# Shaping an antibody against YoeB

A lysine projects from a helix of the target, the putative mRNA interferase YoeB from Bacteroidota, and meets acidic side chains of the starting antibody Fv. Every structure and every effect on binding described here is a computed prediction, not a measurement.

Target sequence: MDIIYYDEALADIEFWKKSGNKTIQKKIQQLIIAILKDPYEGIGKPEPLKHDLSSLWSRRINREHRIIYQILNDALHIHSLRGHYK

Starting design: VH: EVQLVESGGGLVQPGGSLRLSCAASGFTVSDDWMNWVRQAPGKGLEWVSYIISDGGYAYYADSVKGRFTISRDNAKNSLYLQMNSLRAEDTAVYYCARADLLDVEYFFYEAFDYWGQGTLVTVSS VL: DIVMTQSPLSLPVTPGEPASISCRSSQSLPKTLGLYLLDWYLQKPGQSPQLLIYLSSIRESGVPDRFSGSGSGTDFTLKISRVEAEDVGVYYCMQMVGGITFGQGTRLEIK

Structure prediction before any mutation:
């Protein structure tokens, strides 16, 4: 399946690269590989966004940050890679 | 300088046990997914197991599931493979390998950028 | 798991001639920005494997530009434009999305 990064996610990638935080960068990549293997089970405590019928899911990067994603049209859509309140 | 050094290989009888170690230097192993990959004599590479950075998840090839246990000790910067109920088909050189970030624009990607020299395990009567 | 099938398994080549190694996956590999999640490794005689090409087409640091990778979907190719003696070894493709699996290996030899 294709991996599609939305504009917010691309900005988050740039943020993490500029931050120099390699621990978070490695975690994001590891989560993406885990999502591609199984979108709904695995590392990072995958959870559906309960109030959202759009099939959005989250996985934990750490205490402060989440990856927000969905499988749509046989592709992995990455919505964001930063933040907690989303 | 990144180095990975495997040890603990040797000759063991079928049904026996052996524990492999991989000592890392030049990087902090706690940030990495660490892997065991094996190669039977004259054969190709076969992935065996990996363990994620905090040790919360470990994954195994079907051929070793239930018999092998991967573990890490981040304080000692080390990776381990406990091999139980060994069989002749487990005879191989066992490599440890690091997955680390590559220099890629616009996203993050890891590949096995460093491998140890391997340690030979021979399972024979 | 995704099965990776390489051909040929043995590749004798005259020095200075091109070489081509095929890798086929049992299902389409994921991609991002036109780059497929497929890596190539070289194991020279008596050595551990080393990363050669990643993301289907990007050369690892220190890899000569006579090596190139291409492909899409299920079909991937590693090419060497002019084979040199130091290129002898076994070439493996690998993917890490549907399990972690290697191709069988292609042994490149000088004839």
């Amino acid at each position: 399946m294709d991996i599609i990064y939305y504009d917010e996610a691309l900005a988050d990638i740039e943020f993490w690269k500029k931050s120099g935080n390699k621990t978070i960068q490695k975690k994001i990549q590891q989560l993406i590989i885990a999502i591609l293997k199984d979108p709904y089970e695995g590392i990072g405590k995958p959870e559906p966004l309960k109030h959202d019928l759009s099939s959005l899911w989250s996985r934990r990067i750490n205490r402060e940050h989440r990856i927000i994603y969905q499988i749509l049209n046989d592709a992995l859509h990455i919505h964001s890679l930063r933040g907690h309140y989303k | 300088e990144v180095q990975l050094v495997e040890s603990g290989g040797g000759l063991v009888q079928p049904g026996g046990s052996l524990r492999l170690s991989c000592a890392a230097s030049g990087f902090t192993v706690s940030d990495d997914w660490m892997n065991w990959v094996r190669q039977a004599p004259g054969k190709g590479l076969e992935w065996v197991s990996y363990i994620i950075s905090d040790g919360g998840y470990a994954y195994y090839a079907d051929s070793v599931k239930g018999r092998f246990t991967i573990s890490r000790d981040n304080a000692k910067n080390s990776l381990y493979l406990q091999m139980n109920s060994l069989r002749a088909e487990d005879t191989a050189v066992y490599y440890c390998a690091r997955a680390d970030l590559l220099d890629v624009e616009y996203f993050f990607y890891e590949a096995f950028d460093y491998w140890g020299q391997g340690t030979l395990v021979t399972v024979s009567s | 798991d995704i099965v990776m099938t390489q051909s040929p398994l043995s590749l004798p080549v005259t020095p200075g001639e091109p070489a081509s190694i095929s890798c086929r996956s049992s299902q389409s590999l994921p991609k991002t920005l036109g780059l497929y999640l497929l890596d190539w490794y070289l194991q020279k005689p008596g050595q551990s494997p080393q990363l050669l090409i990643y993301l289907s087409s990007i050369r690892e640091s220190g890899v000569p530009d006579r090596f190139s990778g291409s492909g899409s979907g299920t079909d991937f190719t590693l090419k060497i434009s002019r084979v040199e003696a130091e290129d002898v070894g076994v070439y493996y493709c690998m993917q890490m999305v549907g399990g972690i699996t290697f191709g069988q290996g292609t042994r490149l030899e000088i004839k």

Numbering runs sequentially along each chain. Antibody residues are marked VH or VL, and unmarked residues belong to the target.

That lysine, Lys26, forms salt bridges with VH Asp32 and VH Asp100. Nearby, VH Phe108 nestles among Ile13, Trp16, Lys17, Gln25 and Ile28, while VL Lys31 and VL Thr32 hydrogen-bond to the target's N-terminal backbone. Each design is made from, and compared with, the best so far, called the working design.

## VH Ile52→Leu

What does VH Ile52→Leu mean for binding?

Result: Enhanced binding is predicted, and the mutation enters the working design. Isoleucine only grazes Ile43, whereas leucine rests against both Ile43 and Gln30. VH Ser53 and VH Glu110 gain hydrogen bonds to Gln30, and VH Leu101 reaches Lys22. Branching farther from the backbone probably fits this surface better.

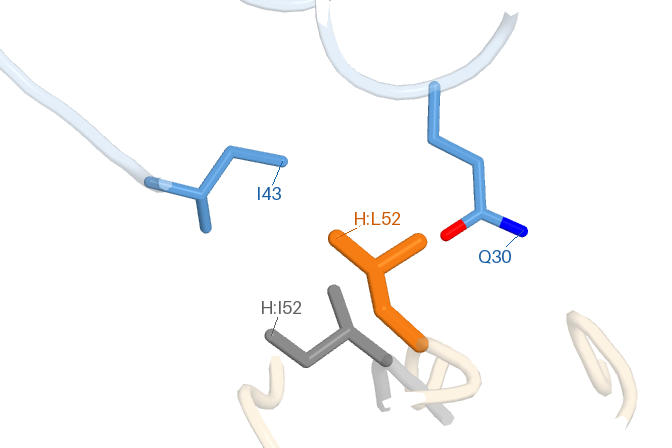
VH Ile52→Leu beside Gln30 and Ile43, with the old side chain gray, the new one orange and target residues blue. The close-ups each come from a single predicted structure, whose polar contacts are dashed; the discussion ignores those that don't recur across predictions.

## VH Ser53→Glu and VL Leu37→Lys

How do VH Ser53→Glu and VL Leu37→Lys change binding?

Result: They sharply erode predicted binding and are dropped. Glutamate keeps serine's hydrogen bond to Gln30, but the new lysine lies against Leu36 instead of Ile3. VL Thr32 loses its hydrogen bond to Ile3, as does VH Glu110 to Gln30. Charge may suit the nonpolar patch around Ile3 poorly, though neither mutation is tested alone.

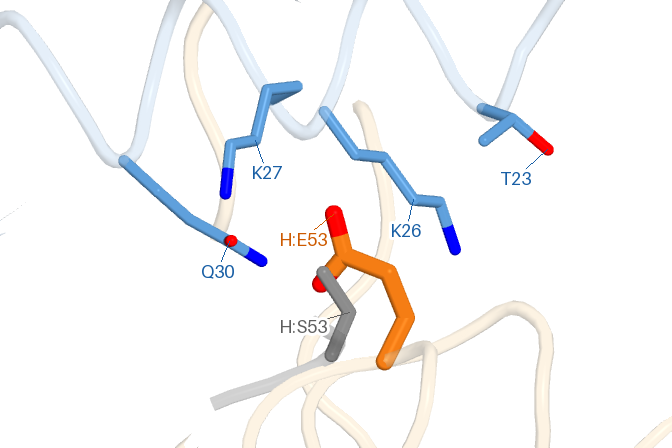
VH Ser53→Glu with Thr23, Lys26, Lys27 and Gln30.

## VH Leu101→Phe and VL Pro30→Phe

Are VH Leu101→Phe and VL Pro30→Phe likely to harm binding?

Result: Yes, they are predicted to be very harmful, and neither is kept. The VH ring trades Lys22 for Gln29, while the VL ring adds Met1 to proline's contact with Leu36. VH Phe108 loses Trp16, and VH Glu110 lets go of Lys26 and Gln30. Either ring may be too bulky for the surrounding fit.

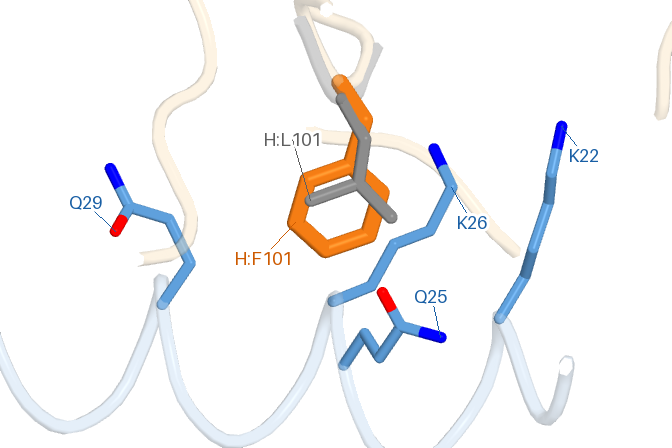
VH Leu101→Phe with Lys22, Gln25, Lys26 and Gln29.

## VH Asp31→Glu

Does VH Asp31→Glu improve recognition of YoeB?

Result: No, predicted recognition is essentially unaffected, and the working design stands. Aspartate brushes Lys26, and the longer glutamate brushes Thr23 as well without engaging either firmly.

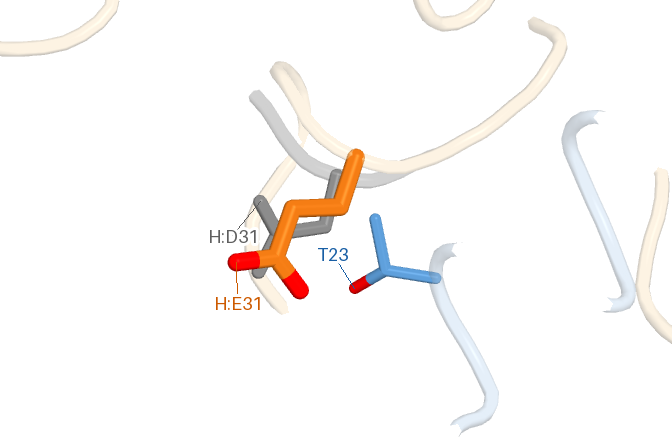
VH Asp31→Glu near Thr23.

## VH Trp33→Gln

True or false: VH Trp33→Gln makes the antibody a weaker binder.

Result: False; modelled binding barely shifts, and tryptophan stays. Its ring only skims Gln29 and Gln30, and glutamine makes no lasting contact, so there is apparently little to lose.

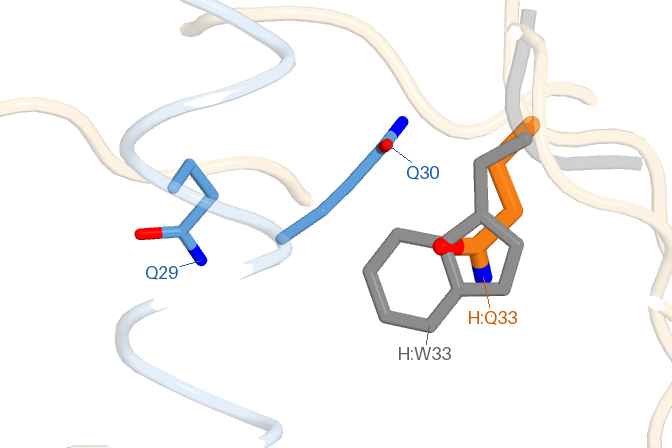
VH Trp33→Gln with Gln29 and Gln30.

## VH Ser53→Leu and VL Val97→Ile

How do VH Ser53→Leu and VL Val97→Ile affect the favourability of binding?

Result: It is predicted to go up, and both join the working design. Leucine exchanges serine's hydrogen bond to Gln30 for packing along Lys26, Lys27 and Gln30, whose side chains have nonpolar stems beneath their polar tips. Isoleucine keeps valine's contact with Leu36 and extends to Ile33. Broader hydrophobic contact probably helps, but the credit cannot be divided.

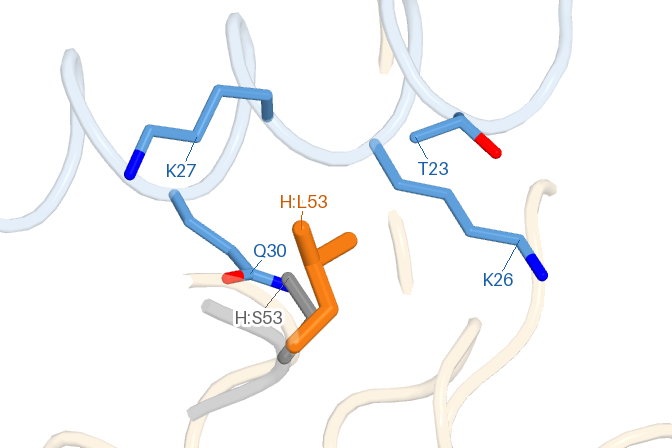
VH Ser53→Leu with Thr23, Lys26, Lys27 and Gln30.

## VL Lys31→Ser

What is the consequence of VL Lys31→Ser for binding?

Result: Predicted binding is about the same, so lysine remains. Serine replaces the salt bridge to Asp2 with a hydrogen bond and keeps the backbone pairing with Ile3, though not with Met1. The positive charge seems dispensable.

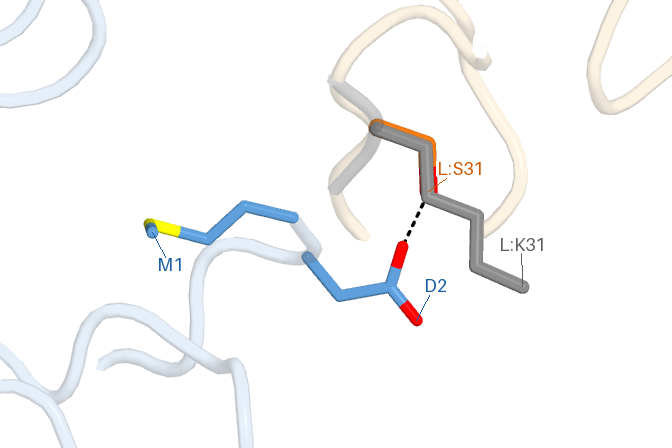
VL Lys31→Ser with Met1 and Asp2.

## VH Tyr57→Asp

How does VH Tyr57→Asp change binding?

Result: It leaves computed binding much as it is and is not adopted. Aspartate touches Ile43 as tyrosine does, although VH Asp54 no longer leans on Lys27. The aromatic ring appears unnecessary.

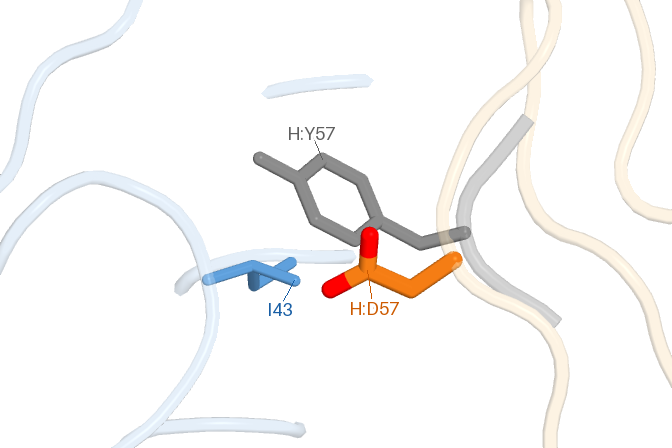
VH Tyr57→Asp beside Ile43.

## VH Tyr109→Arg

Is VH Tyr109→Arg likely to harm binding?

Result: Yes, the predicted harm is large, and tyrosine is retained. Tyrosine scarcely meets Gln29, while the arginine variant makes a backbone hydrogen bond to it, but the antibody shifts on the target. VH Trp33 gains contacts with Gln30 and Ile33, VH Leu101 slides from Lys22 and Gln25 to Gln29, and VH Leu53 leaves Lys27. A positive charge near this lysine-rich face may be unwelcome, or the ring may support its own loop.

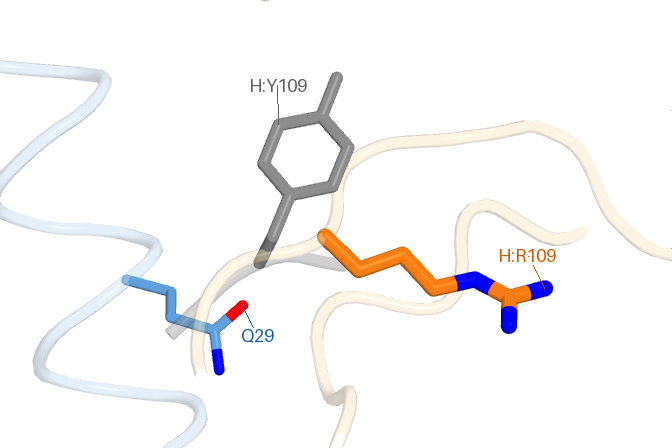
VH Tyr109→Arg beside Gln29.

## VH Leu53→Ile and VL Leu29→Val

Do VH Leu53→Ile and VL Leu29→Val improve recognition?

Result: No, modelled recognition hardly changes, and neither is carried forward. Isoleucine covers the same residues as leucine and adds a backbone hydrogen bond to Gln30. Valine gives up a faint contact with Met1, and VL Lys31 loses its backbone bond there. Small effects may cancel, or both mutations may be neutral.

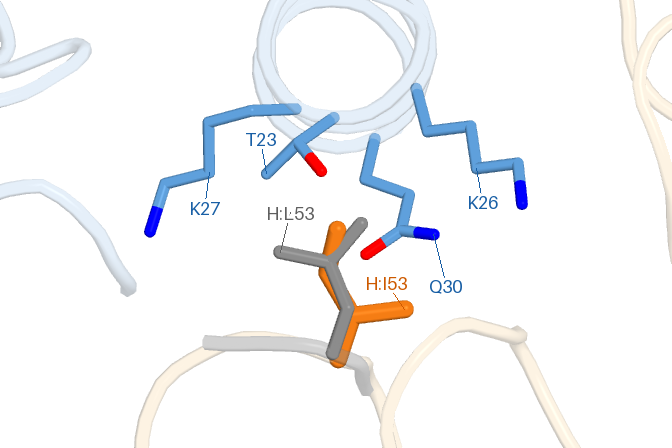
VH Leu53→Ile with Thr23, Lys26, Lys27 and Gln30.

## VH Trp33→Gln and VH Tyr106→Leu

True or false: VH Trp33→Gln with VH Tyr106→Leu weakens binding.

Result: False; expected binding stays about level, and the working design is unchanged. Tryptophan now rests on Gln30 and tyrosine on Leu10, while their replacements make only glancing contacts. VH Leu53 also loses Lys27, and VH Glu110 its bond to Gln30. The contacts do not explain why this costs so little.

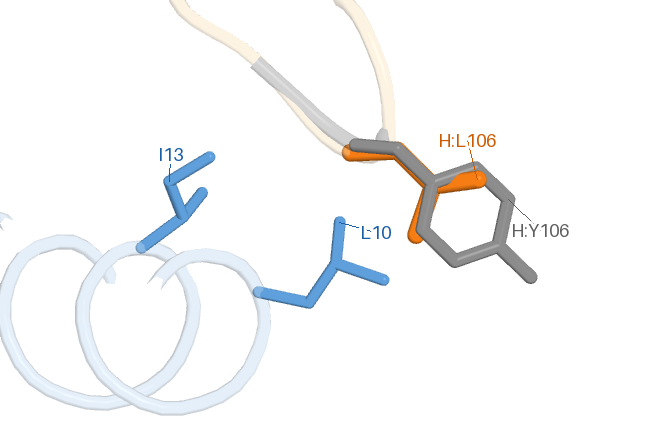
VH Tyr106→Leu with Leu10 and Ile13.

## VL Thr32→Ser

How does VL Thr32→Ser affect the favourability of binding?

Result: It is predicted to be largely unaffected, and threonine stays. Both residues touch Ile3 and hydrogen-bond to its backbone, suggesting that threonine's extra methyl group contributes little.

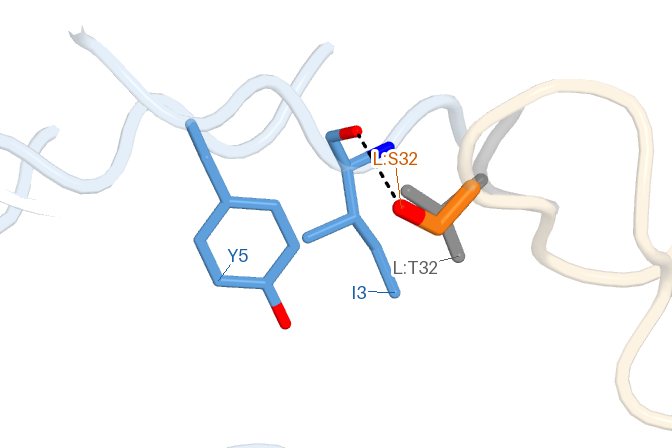
VL Thr32→Ser with Ile3 and Tyr5.

## VH Phe107→Ile and VL Lys31→Val

What do VH Phe107→Ile and VL Lys31→Val mean for binding?

Result: Predicted binding is essentially unaltered, and neither is adopted. Isoleucine preserves the contact with Tyr5 and adds a backbone hydrogen bond to Lys17. Valine loses the Asp2 salt bridge but maintains backbone pairing with Met1 and Ile3, which evidently does not require lysine.

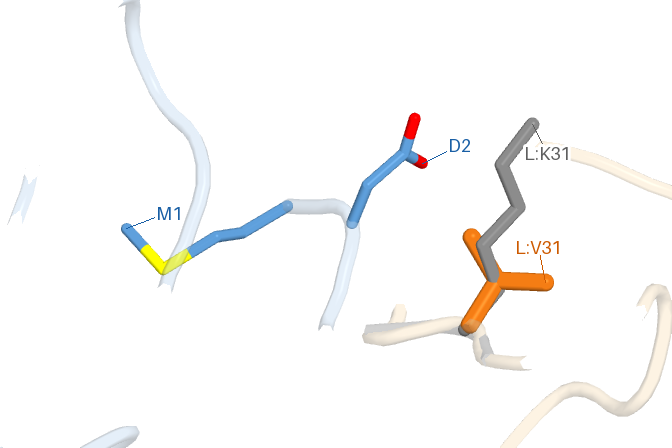
VL Lys31→Val with Met1 and Asp2.

## VL Pro30→Ile

How does VL Pro30→Ile change binding?

Result: It erodes predicted binding, so proline stays. Isoleucine touches Ile3 as well as Leu36, yet across the interface VH Leu53 parts from Lys26 and Gln30, and VH Asp54 stops leaning on Lys27. Proline's ring restricts the backbone and may hold its loop in a shape that seats both chains well.

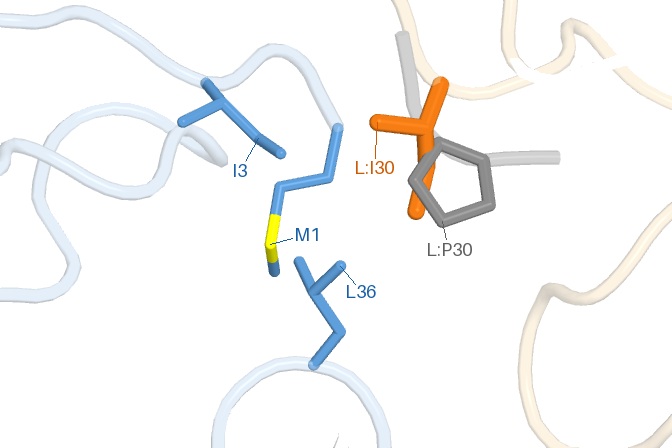
VL Pro30→Ile with Met1, Ile3 and Leu36.

## VL Leu29→Ile

Is VL Leu29→Ile likely to harm binding?

Result: No, it is predicted to be roughly neutral, and it is not kept. As with valine, the slight contact with Met1 disappears, along with the VL Lys31 backbone bond to it. The target's very first residue seems to matter little.

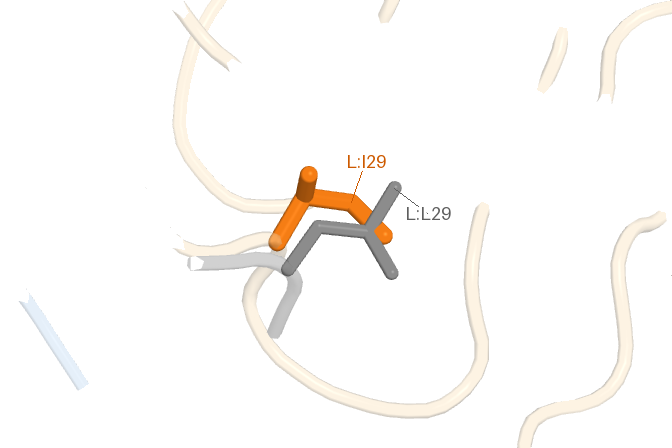
VL Leu29→Ile, with no target residue near enough to be drawn.

## VH Trp33→Leu and VH Leu101→Ile

Do VH Trp33→Leu and VH Leu101→Ile improve recognition?

Result: No, predicted recognition worsens, and both are discarded. The new leucine only grazes Gln30, where tryptophan sits snugly. Isoleucine holds Gln25 and Lys26 but misses Lys22. Since glutamine is tolerated in place of VH Trp33, the change at VH Leu101 is the likelier cause, though no design isolates it.

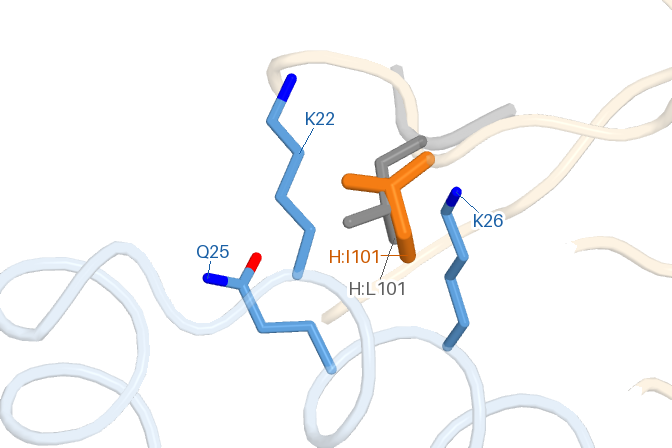
VH Leu101→Ile with Lys22, Gln25 and Lys26.

## VL Pro30→Leu

True or false: VL Pro30→Leu makes the antibody a weaker binder.

Result: True, it is predicted to become much weaker, and proline is retained. Leucine reaches Met1 and Ile3 besides Leu36, but packing is lost between VL Lys31 and Asp2, VL Ile97 and Ile33, and VH Asp54 and Lys27. Every replacement tried for this proline adds local contacts in a design that fares worse, suggesting that loop shape outweighs reach.

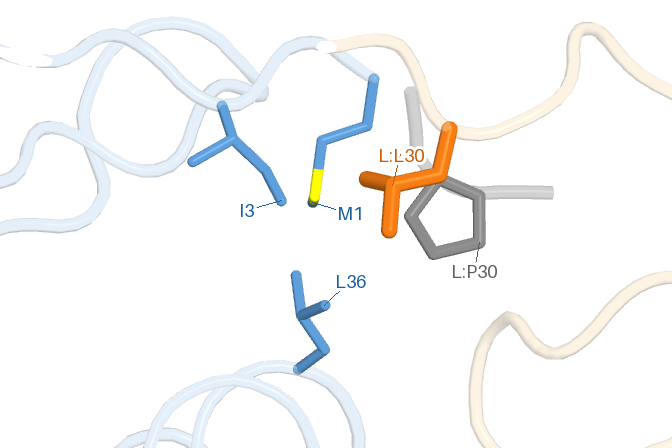
VL Pro30→Leu with Met1, Ile3 and Leu36.

## Which design comes out ahead?

The best design carries VH Ile52→Leu, VH Ser53→Leu and VL Val97→Ile. It is predicted to bind better than the start, and its interface is modelled with confidence.

Final design: VH: EVQLVESGGGLVQPGGSLRLSCAASGFTVSDDWMNWVRQAPGKGLEWVSYILLDGGYAYYADSVKGRFTISRDNAKNSLYLQMNSLRAEDTAVYYCARADLLDVEYFFYEAFDYWGQGTLVTVSS VL: DIVMTQSPLSLPVTPGEPASISCRSSQSLPKTLGLYLLDWYLQKPGQSPQLLIYLSSIRESGVPDRFSGSGSGTDFTLKISRVEAEDVGVYYCMQMIGGITFGQGTRLEIK

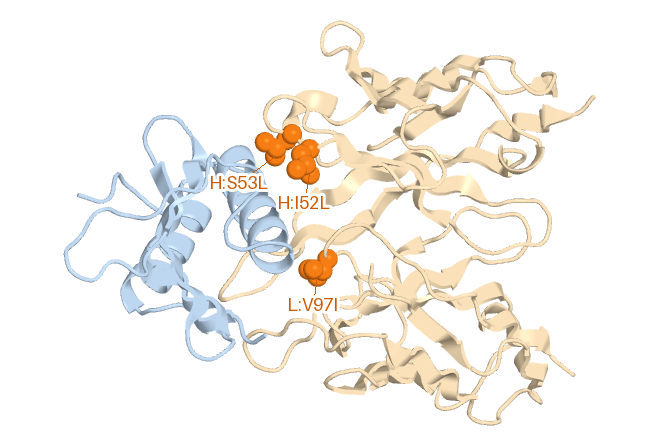
The whole final complex, with the target pale blue, the antibody pale orange and side chains that differ from the start as orange spheres.

## What does YoeB want from a binder?

The predictions favour aliphatic side chains along the helix running from Lys22 to Leu36: leucine at VH 52 against Gln30 and nearby Ile43, leucine at VH 101, and leucine or isoleucine at VH 53 together with isoleucine at VL 97. Acidic VH Asp32, VH Asp100 and VH Asp54 pair with Lys26 or Lys27, VH Glu110 bonds to Gln30, and aromatic VH Phe108 sits by Trp16, although none of these is varied.

At the target's N terminus, the predictions favour proline at VL 30. Backbone bonding to Ile3 persists with lysine, serine or valine at VL 31 and with either small hydroxyl side chain at VL 32. VH 31, VH 57 and VL 29 also tolerate the changes tried.

The predictions argue against replacing VL Pro30 with a larger hydrophobic residue and against arginine at VH 109. Less certainly, because these come only in pairs, they disfavour lysine at VL 37 and reshaping VH Leu101. A new local contact is worth little if the rest of the interface loosens to accommodate it.